# Fitting a minibinder to the strand edges of an RNA-binding protein

An exposed β-strand poses a double chemical problem: a partner must meet its backbone hydrogen bonds while also accommodating the side chains beside them. On this target, an RNA-binding protein from Bacillota, those side chains are a mixture of hydrophobic and charged groups. The partner is an 80-residue minibinder. All structures and changes in binding described here come from computation, not measurement.

Target: MSRKRVPLNQNECTADFRIGVPFEQNLHLNNMLGCEIDFVIKGLDTKSRSIVASRKDAMLKKRQIFYFDQDSSGQTKIHEDRIVQARVIAVAEKVVRAEIFGVETSILARDLSFDWLGDARERFQVGEHILVRILTIQGDSPETLSIHADVKSVEGNTSKENLKNCRVQGKYAGTVEDIHKGTVFVRLELGVNAIAHSCYDSRTVGKKDKVSFVVTHIDEDRNVAVGIITRIIKQNI

Starting binder: GVPLLTFELPKGVRLEITENKDDLLFIHIPFKDNEKLTERLMKKVFKVLKKVKGKIISAKEVKKLFKKFRKIQKEVEKEE

Residues belong to the binder unless marked as the target's. Initially, the third strand pairs with the target backbone from Arg49 to Arg55, while Gly54 and Ile57 hydrogen-bond to target Ile41 and Phe39. Each step mutates the parent sequence, the best design so far.

## The loops and the second helix

Step 1 changes Leu5 to Phe and Leu49 to Phe, and predicted affinity falls sharply. In the parent, Leu5 rests on target Ile19, and Leu49, in the first helix, on target Ile41, Leu44 and Ile51. Larger rings may crowd these sites, but the variant has no reliable bound structure to inspect.

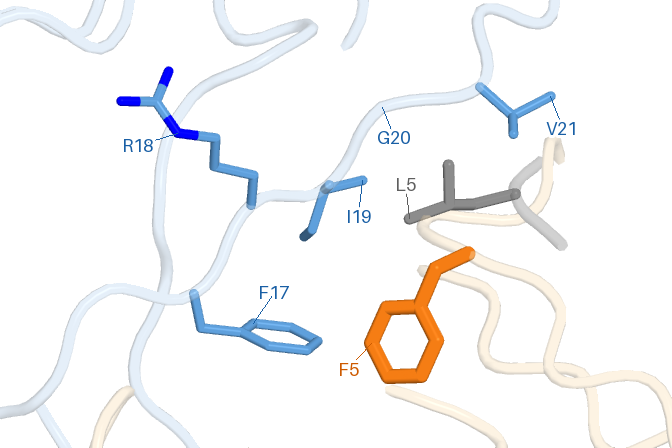
Leu5 to Phe, overlaid on the parent's pose near target Phe17 and Ile19, with the old side chain gray, the new one orange and target residues blue. The close-ups each come from a single predicted structure, whose polar contacts are dashed; some don't hold up in repeat predictions, and the text doesn't count them.

In step 2, Leu25 to Tyr with Ile56 to Met is computed to be unfavorable. Tyr25 keeps the backbone bond to target Ala53 but packs against target Ile37 instead. Met56 trades target Asp38 for Lys62. Elsewhere, Asp23 approaches target Glu104, although this possible repulsion is uncertain as a cause.

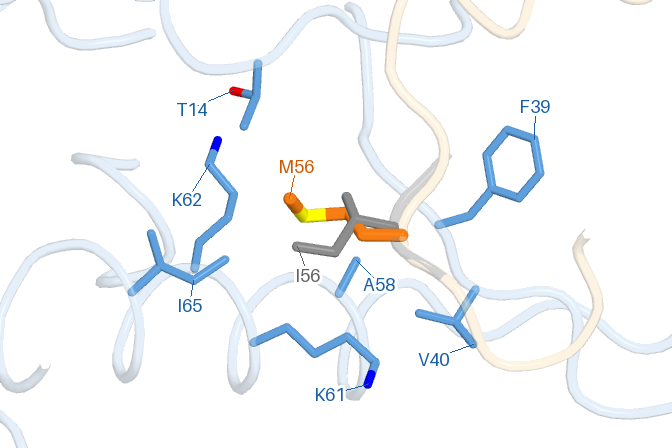
Ile56 to Met, near target Phe39, Lys61 and Lys62.

Step 3, Leu5 to Glu with Ala59 to Met, is predicted to be severely damaging. The variant cannot be placed with confidence. A carboxylate may suit target Ile19 poorly, or methionine may not fit where Ala59, in the second helix, grazes target Asp16, Phe17 and Ile37.

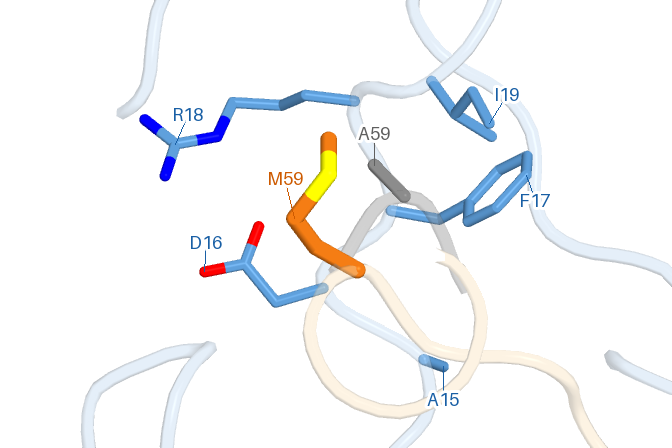
Ala59 to Met, beside target Asp16, Phe17 and Ile19.

With Phe31 to Trp and Ala59 to Phe in step 4, predicted affinity decreases. The parent's Phe31 lies against target Arg49. Both mutations add bulk near the target, so crowding is plausible, but the new contacts are too uncertain to tell.

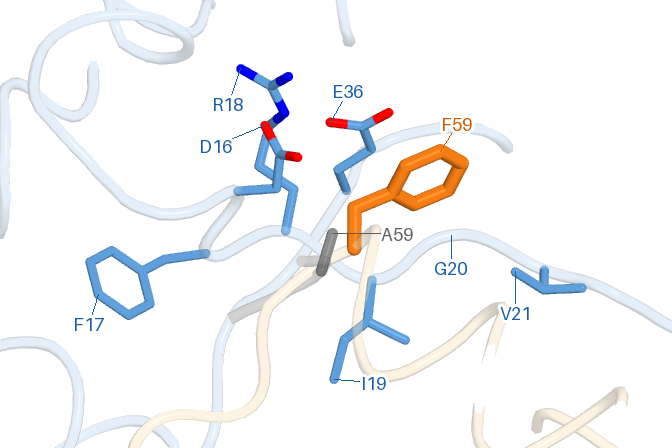
Ala59 to Phe, near target Asp16, Phe17 and Glu36.

Step 5 combines Phe7 to Tyr, Ala59 to Pro and Lys60 to Glu, and is expected to hurt. Beforehand, Phe7 meets target Phe17 and Lys60 has no lasting contact. No dependable complex emerges to separate the effects, and the starting design remains the parent sequence.

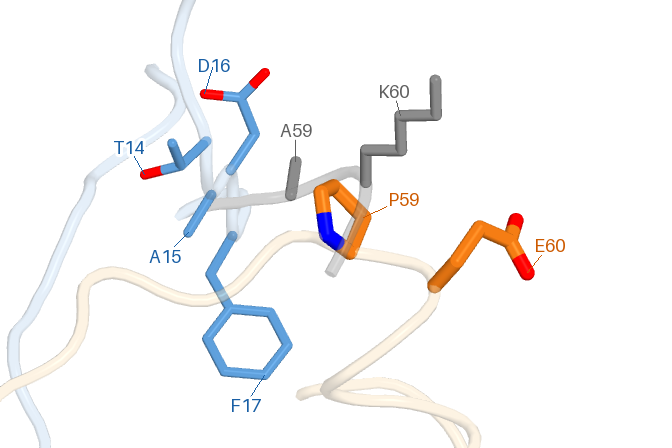
Ala59 to Pro and Lys60 to Glu, with target Thr14 through Phe17.

## The strands and their surroundings

Step 6 changes Glu19 to Met and Ile27 to Phe, and predicted affinity rises. Met19 brushes target Arg55, where glutamate made no steady contact. Phe27 retains the backbone bond and packing with target Ile51 and also reaches target Phe39 and Ala53, while Leu25 gains target Ile37. Added nonpolar contact may explain the gain. Both mutations are kept.

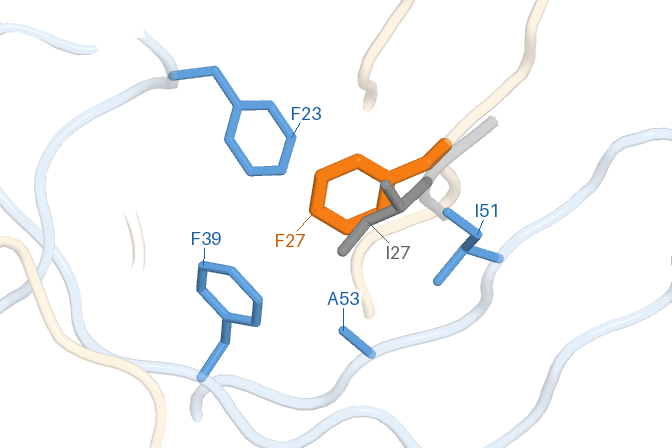
Ile27 to Phe, among target Phe23, Phe39, Ile51 and Ala53.

Glu8 to Gln with Lys55 to Tyr, step 7, is computed to be strongly unfavorable. Position 8 stays out of contact. Lys55 skims target Phe39 through Ile41, whereas Tyr55 leans on target Lys61. The binder shifts and Phe46 loses target Asp45, Thr46 and Arg49, which may outweigh its new contact with target Ile41.

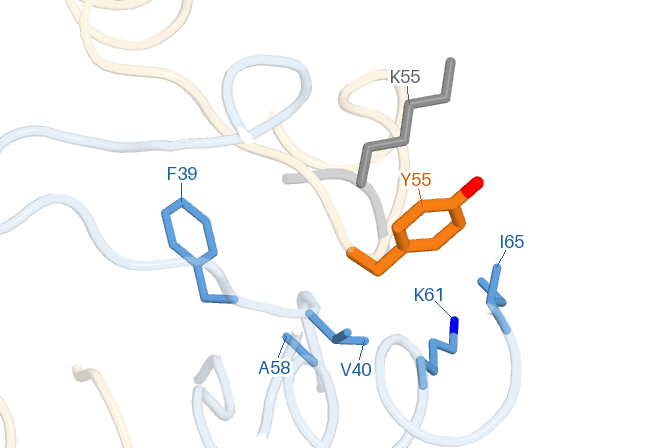
Lys55 to Tyr, near target Phe39, Val40 and Lys61, with the parent overlaid on the new pose.

Step 8 brings Thr18 to Ser, Phe27 to Ile and Ala59 to Pro, and is predicted to be advantageous. Position 18 makes no steady contact either way, Ile27 packs only against target Ile51, and Pro59 meets target Glu36 as alanine did. The pose moves and Leu5 regains target Ile19, but the contacts do not clearly explain the gain. All three enter the parent sequence, so the ring at position 27 appears dispensable.

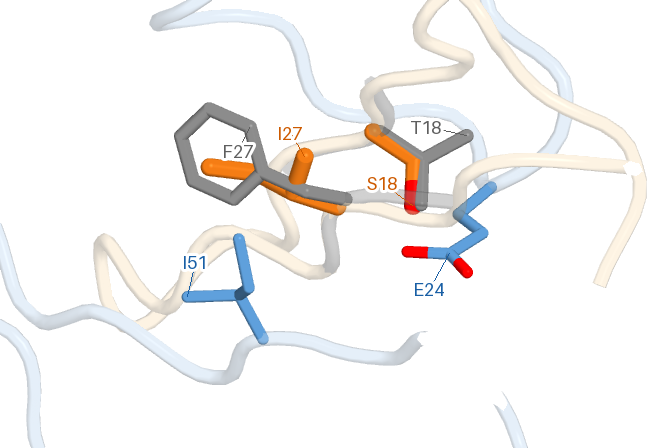
Phe27 to Ile and Thr18 to Ser, with target Glu24 and Ile51 and the parent overlaid on the new pose.

## The helices and the amino-terminal segment

In step 9, Phe46 to Val and Pro59 to Glu make predicted affinity fall steeply. The parent's Phe46, in the first helix, covers target Leu44, Asp45, Thr46, Arg49, Ser50 and Ile51. Valine probably cannot fill that space, and Glu59 could repel target Glu36, though no trustworthy pose confirms either idea.

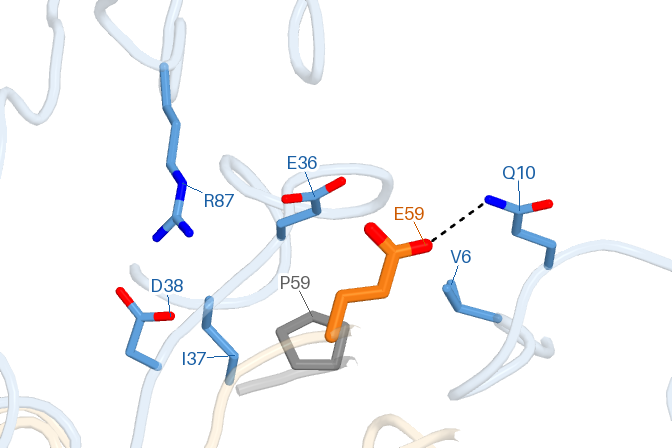
Pro59 to Glu, near target Glu36, Asp38 and Arg87.

Step 10, comprising Pro3 to Leu, Phe7 to Tyr and Leu24 to Ile, is expected to help. Position 3 remains free of the target, and position 24 keeps target Ser54. As the binder shifts, Tyr7 gives up phenylalanine's contacts with target Ala15 through Phe17, and Leu5 leaves target Arg18 and Ile19. These losses do not explain the improvement, but suggest that this loop's packing is expendable. The mutations are carried forward.

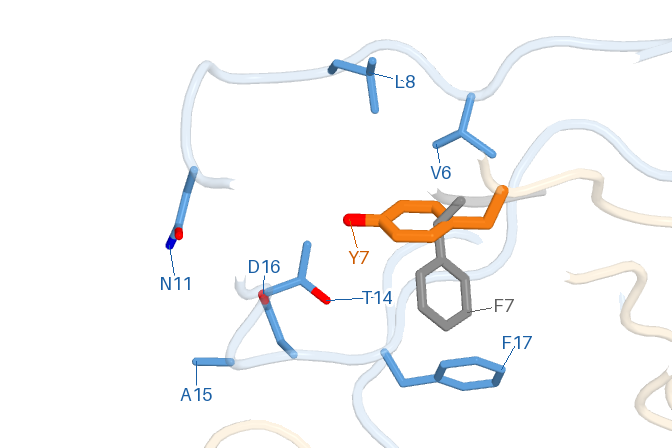
Phe7 to Tyr, with target Ala15, Asp16 and Phe17.

Step 11 introduces Ile17 to Leu, Phe46 to Tyr and Ile56 to Leu; predicted affinity decreases. Leu17 finds target Phe17, and Leu56 exchanges target Asp38 for Ala58 and Lys62. Tyr46, however, only grazes target Leu44, and Ile29 loses its backbone bond to target Arg49. The peripheral gains apparently fail to repay the loss around position 46.

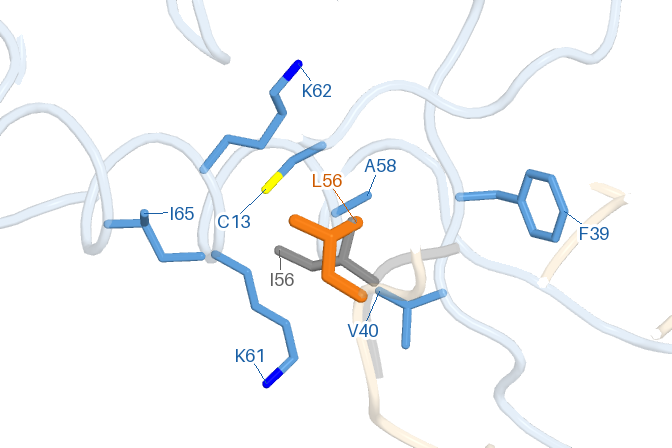
Ile56 to Leu, beside target Ala58, Lys61 and Lys62.

Leu5 to Tyr and Asn20 to Leu, in step 12, are predicted to be highly damaging. Neither position had a steady contact, and now Tyr5 reaches target Cys13. The binder moves, breaking the bond between Ile29 and target Arg49 and parting Phe46 from target Ser50. These changes hardly account for so large a penalty.

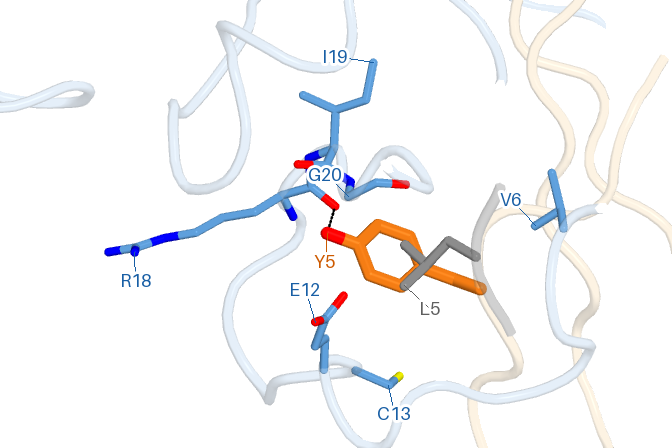
Leu5 to Tyr, near target Cys13, Arg18 and Ile19.

## Around the target's Arg49 loop

Step 13 changes His28 to Leu, Pro30 to Gln and Lys43 to His, and is predicted to be tolerated, with little net change. Leucine cannot make histidine's hydrogen bond to the backbone of target Ser48. Positions 30 and 43 lose faint contacts with target Arg49 and Thr46, respectively. The Ile29 backbone bond and Phe31 packing with target Arg49 also go, while Lys50 regains target Leu44. The lost interactions seem replaceable, but the parent sequence stands.

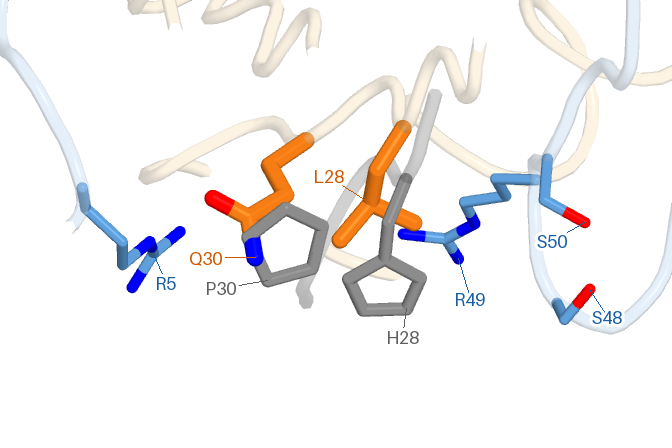
His28 to Leu and Pro30 to Gln, beside target Ser48, Arg49 and Ser50.

With Tyr7 to Asn and Phe31 to Pro in step 14, predicted affinity increases. Position 7 remains unengaged, and Pro31 merely brushes target Arg49, against which the ring had packed. In the shifted pose Ile29 loses its backbone bond to that arginine, but Glu35 forms a salt bridge with it. Removing the ring may make room for this charge pair. Both mutations join the parent sequence.

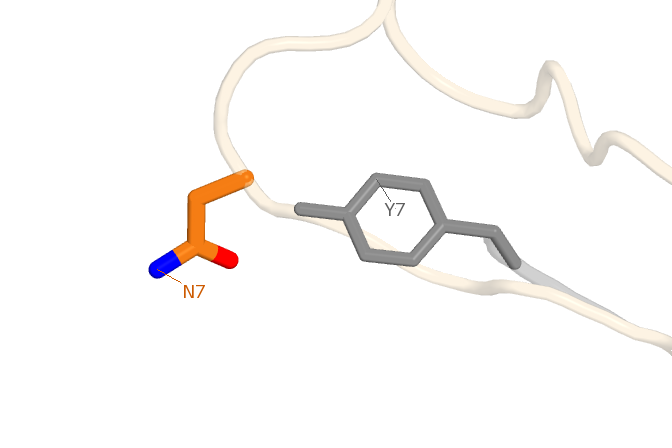
Tyr7 to Asn, with the parent overlaid on the new pose and no target residue close enough to draw.

Step 15, Ser18 to Glu with Phe46 to Ser, is expected to hurt greatly. Position 18 moves from a light touch on target Leu29 to packing against target Arg3. Ser46 retains only a trace of contact with target Leu44. The binder's amino terminus settles along target Glu36, Ile37 and Phe39, while the Glu35 salt bridge and Ile27 packing disappear. This suggests that the phenyl ring helps hold the binder in position.

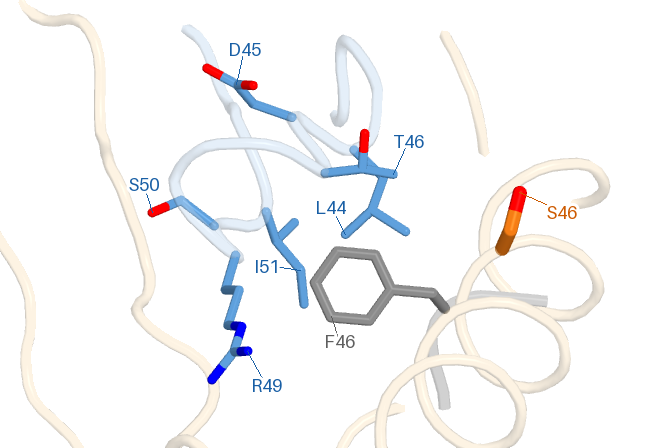
Phe46 to Ser, facing target Leu44, Thr46, Arg49 and Ile51.

## The hydrophobic patch and its rim

In step 16, Ile24 to Leu, Pro30 to Asp and Ile57 to Arg are computed to be very unfavorable. Positions 24 and 30 touch the target only lightly in the parent, whereas Ile57 nestles against target Phe39 and Ile41. Placing a charge on that nonpolar surface is a likely cost, although the variant's bound position is unresolved.

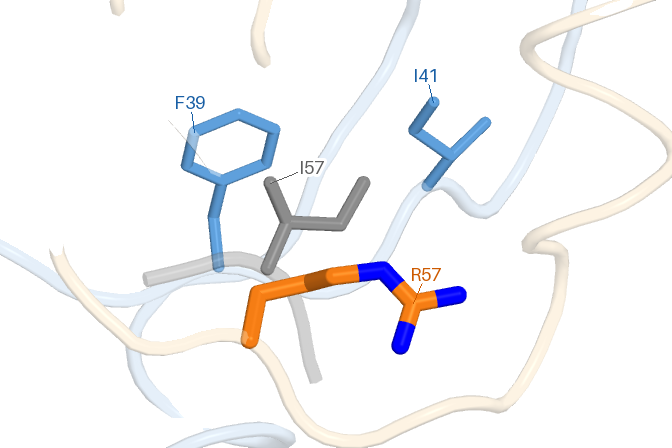
Ile57 to Arg, overlaid on the parent's pose beside target Phe39 and Ile41.

Step 17 combines Pro31 to Arg, Glu35 to Gly and Lys50 to Phe, leaving predicted affinity about level. Arg31 hydrogen-bonds to the backbone of target Lys47 and lies against target Arg49 despite their like charges. Gly35 forfeits the salt bridge, and Phe50 meets target Leu44 as lysine did. Gains and losses may cancel, and the mutations are not kept.

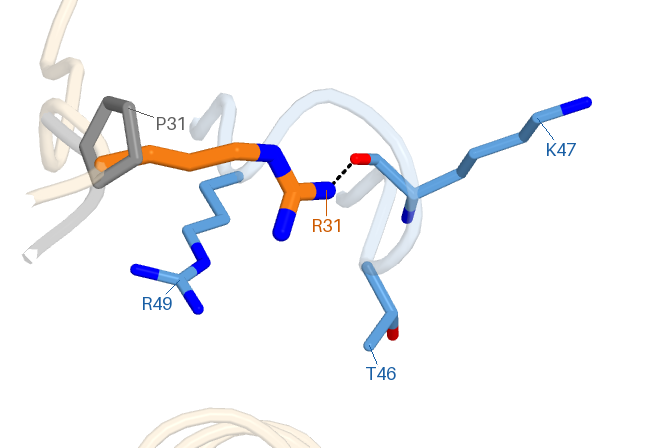
Pro31 to Arg, near target Thr46, Lys47 and Arg49, with the parent overlaid on the new pose.

Step 18 changes Leu25 to Met and Phe46 to Tyr, and predicted affinity falls. Met25 adds target Phe39 to leucine's contacts. Tyr46 hydrogen-bonds to the backbone of target Ser50 but stops packing against target Ser50 and Ile51, and Met42 leaves target Arg49. Accommodating the hydroxyl may cost more in packing than its bond returns.

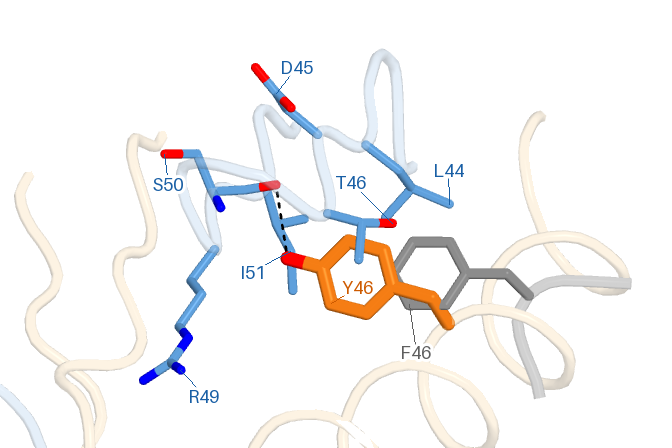
Phe46 to Tyr, among target Leu44, Arg49, Ser50 and Ile51.

## The whole interface

The best design comes from step 14, and its predicted affinity is far above that of the start. It carries Pro3 to Leu, Phe7 to Asn, Thr18 to Ser, Glu19 to Met, Leu24 to Ile, Phe31 to Pro and Ala59 to Pro.

Final binder: GVLLLTNELPKGVRLEISMNKDDILFIHIPPKDNEKLTERLMKKVFKVLKKVKGKIISPKEVKKLFKKFRKIQKEVEKEE

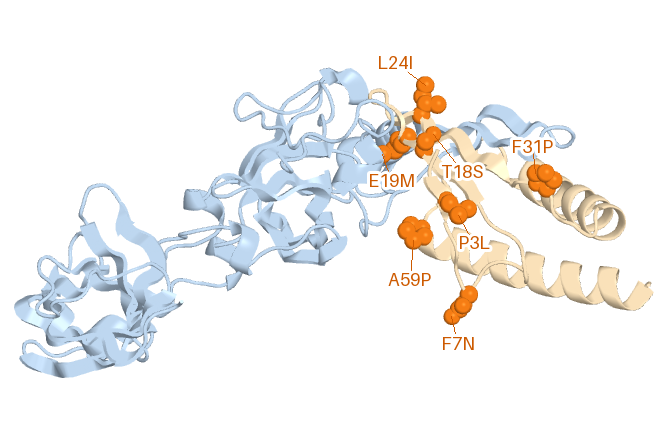
The final complex, with the target pale blue, the binder pale orange and side chains that differ from the start as orange spheres.

The predictions favor a binder that pairs with both target strands. In the confidently modelled final complex, the backbones of Asp23, Leu25 and Ile27 bond to target Arg55, Ala53 and Ile51, and those of Gly54 and Ile57 to target Ile41 and Phe39. The Ile29 bond to target Arg49 also appears here, though it comes and goes between models.

Over these strands, the predictions favor nonpolar side chains: Phe46 against the target's Leu44 to Ile51 segment, and aliphatic residues at 25, 27, 49, 57 and 62 against target Ile37, Phe39, Ile41 and Ile51. At the rim, acidic Asp23 and Glu35 complement target Arg55 and Arg49, Met19 lies along target Leu29 and Arg55, and compact Pro59 meets target Glu36.

The most consistent warning concerns Phe46: every variant replacing it has lower predicted affinity, especially with a small side chain, although each also carries another mutation. With the same caution, the predictions argue against charge at 57, bulk or negative charge at 59, and new peripheral contacts that displace the binder from its central hydrophobic packing.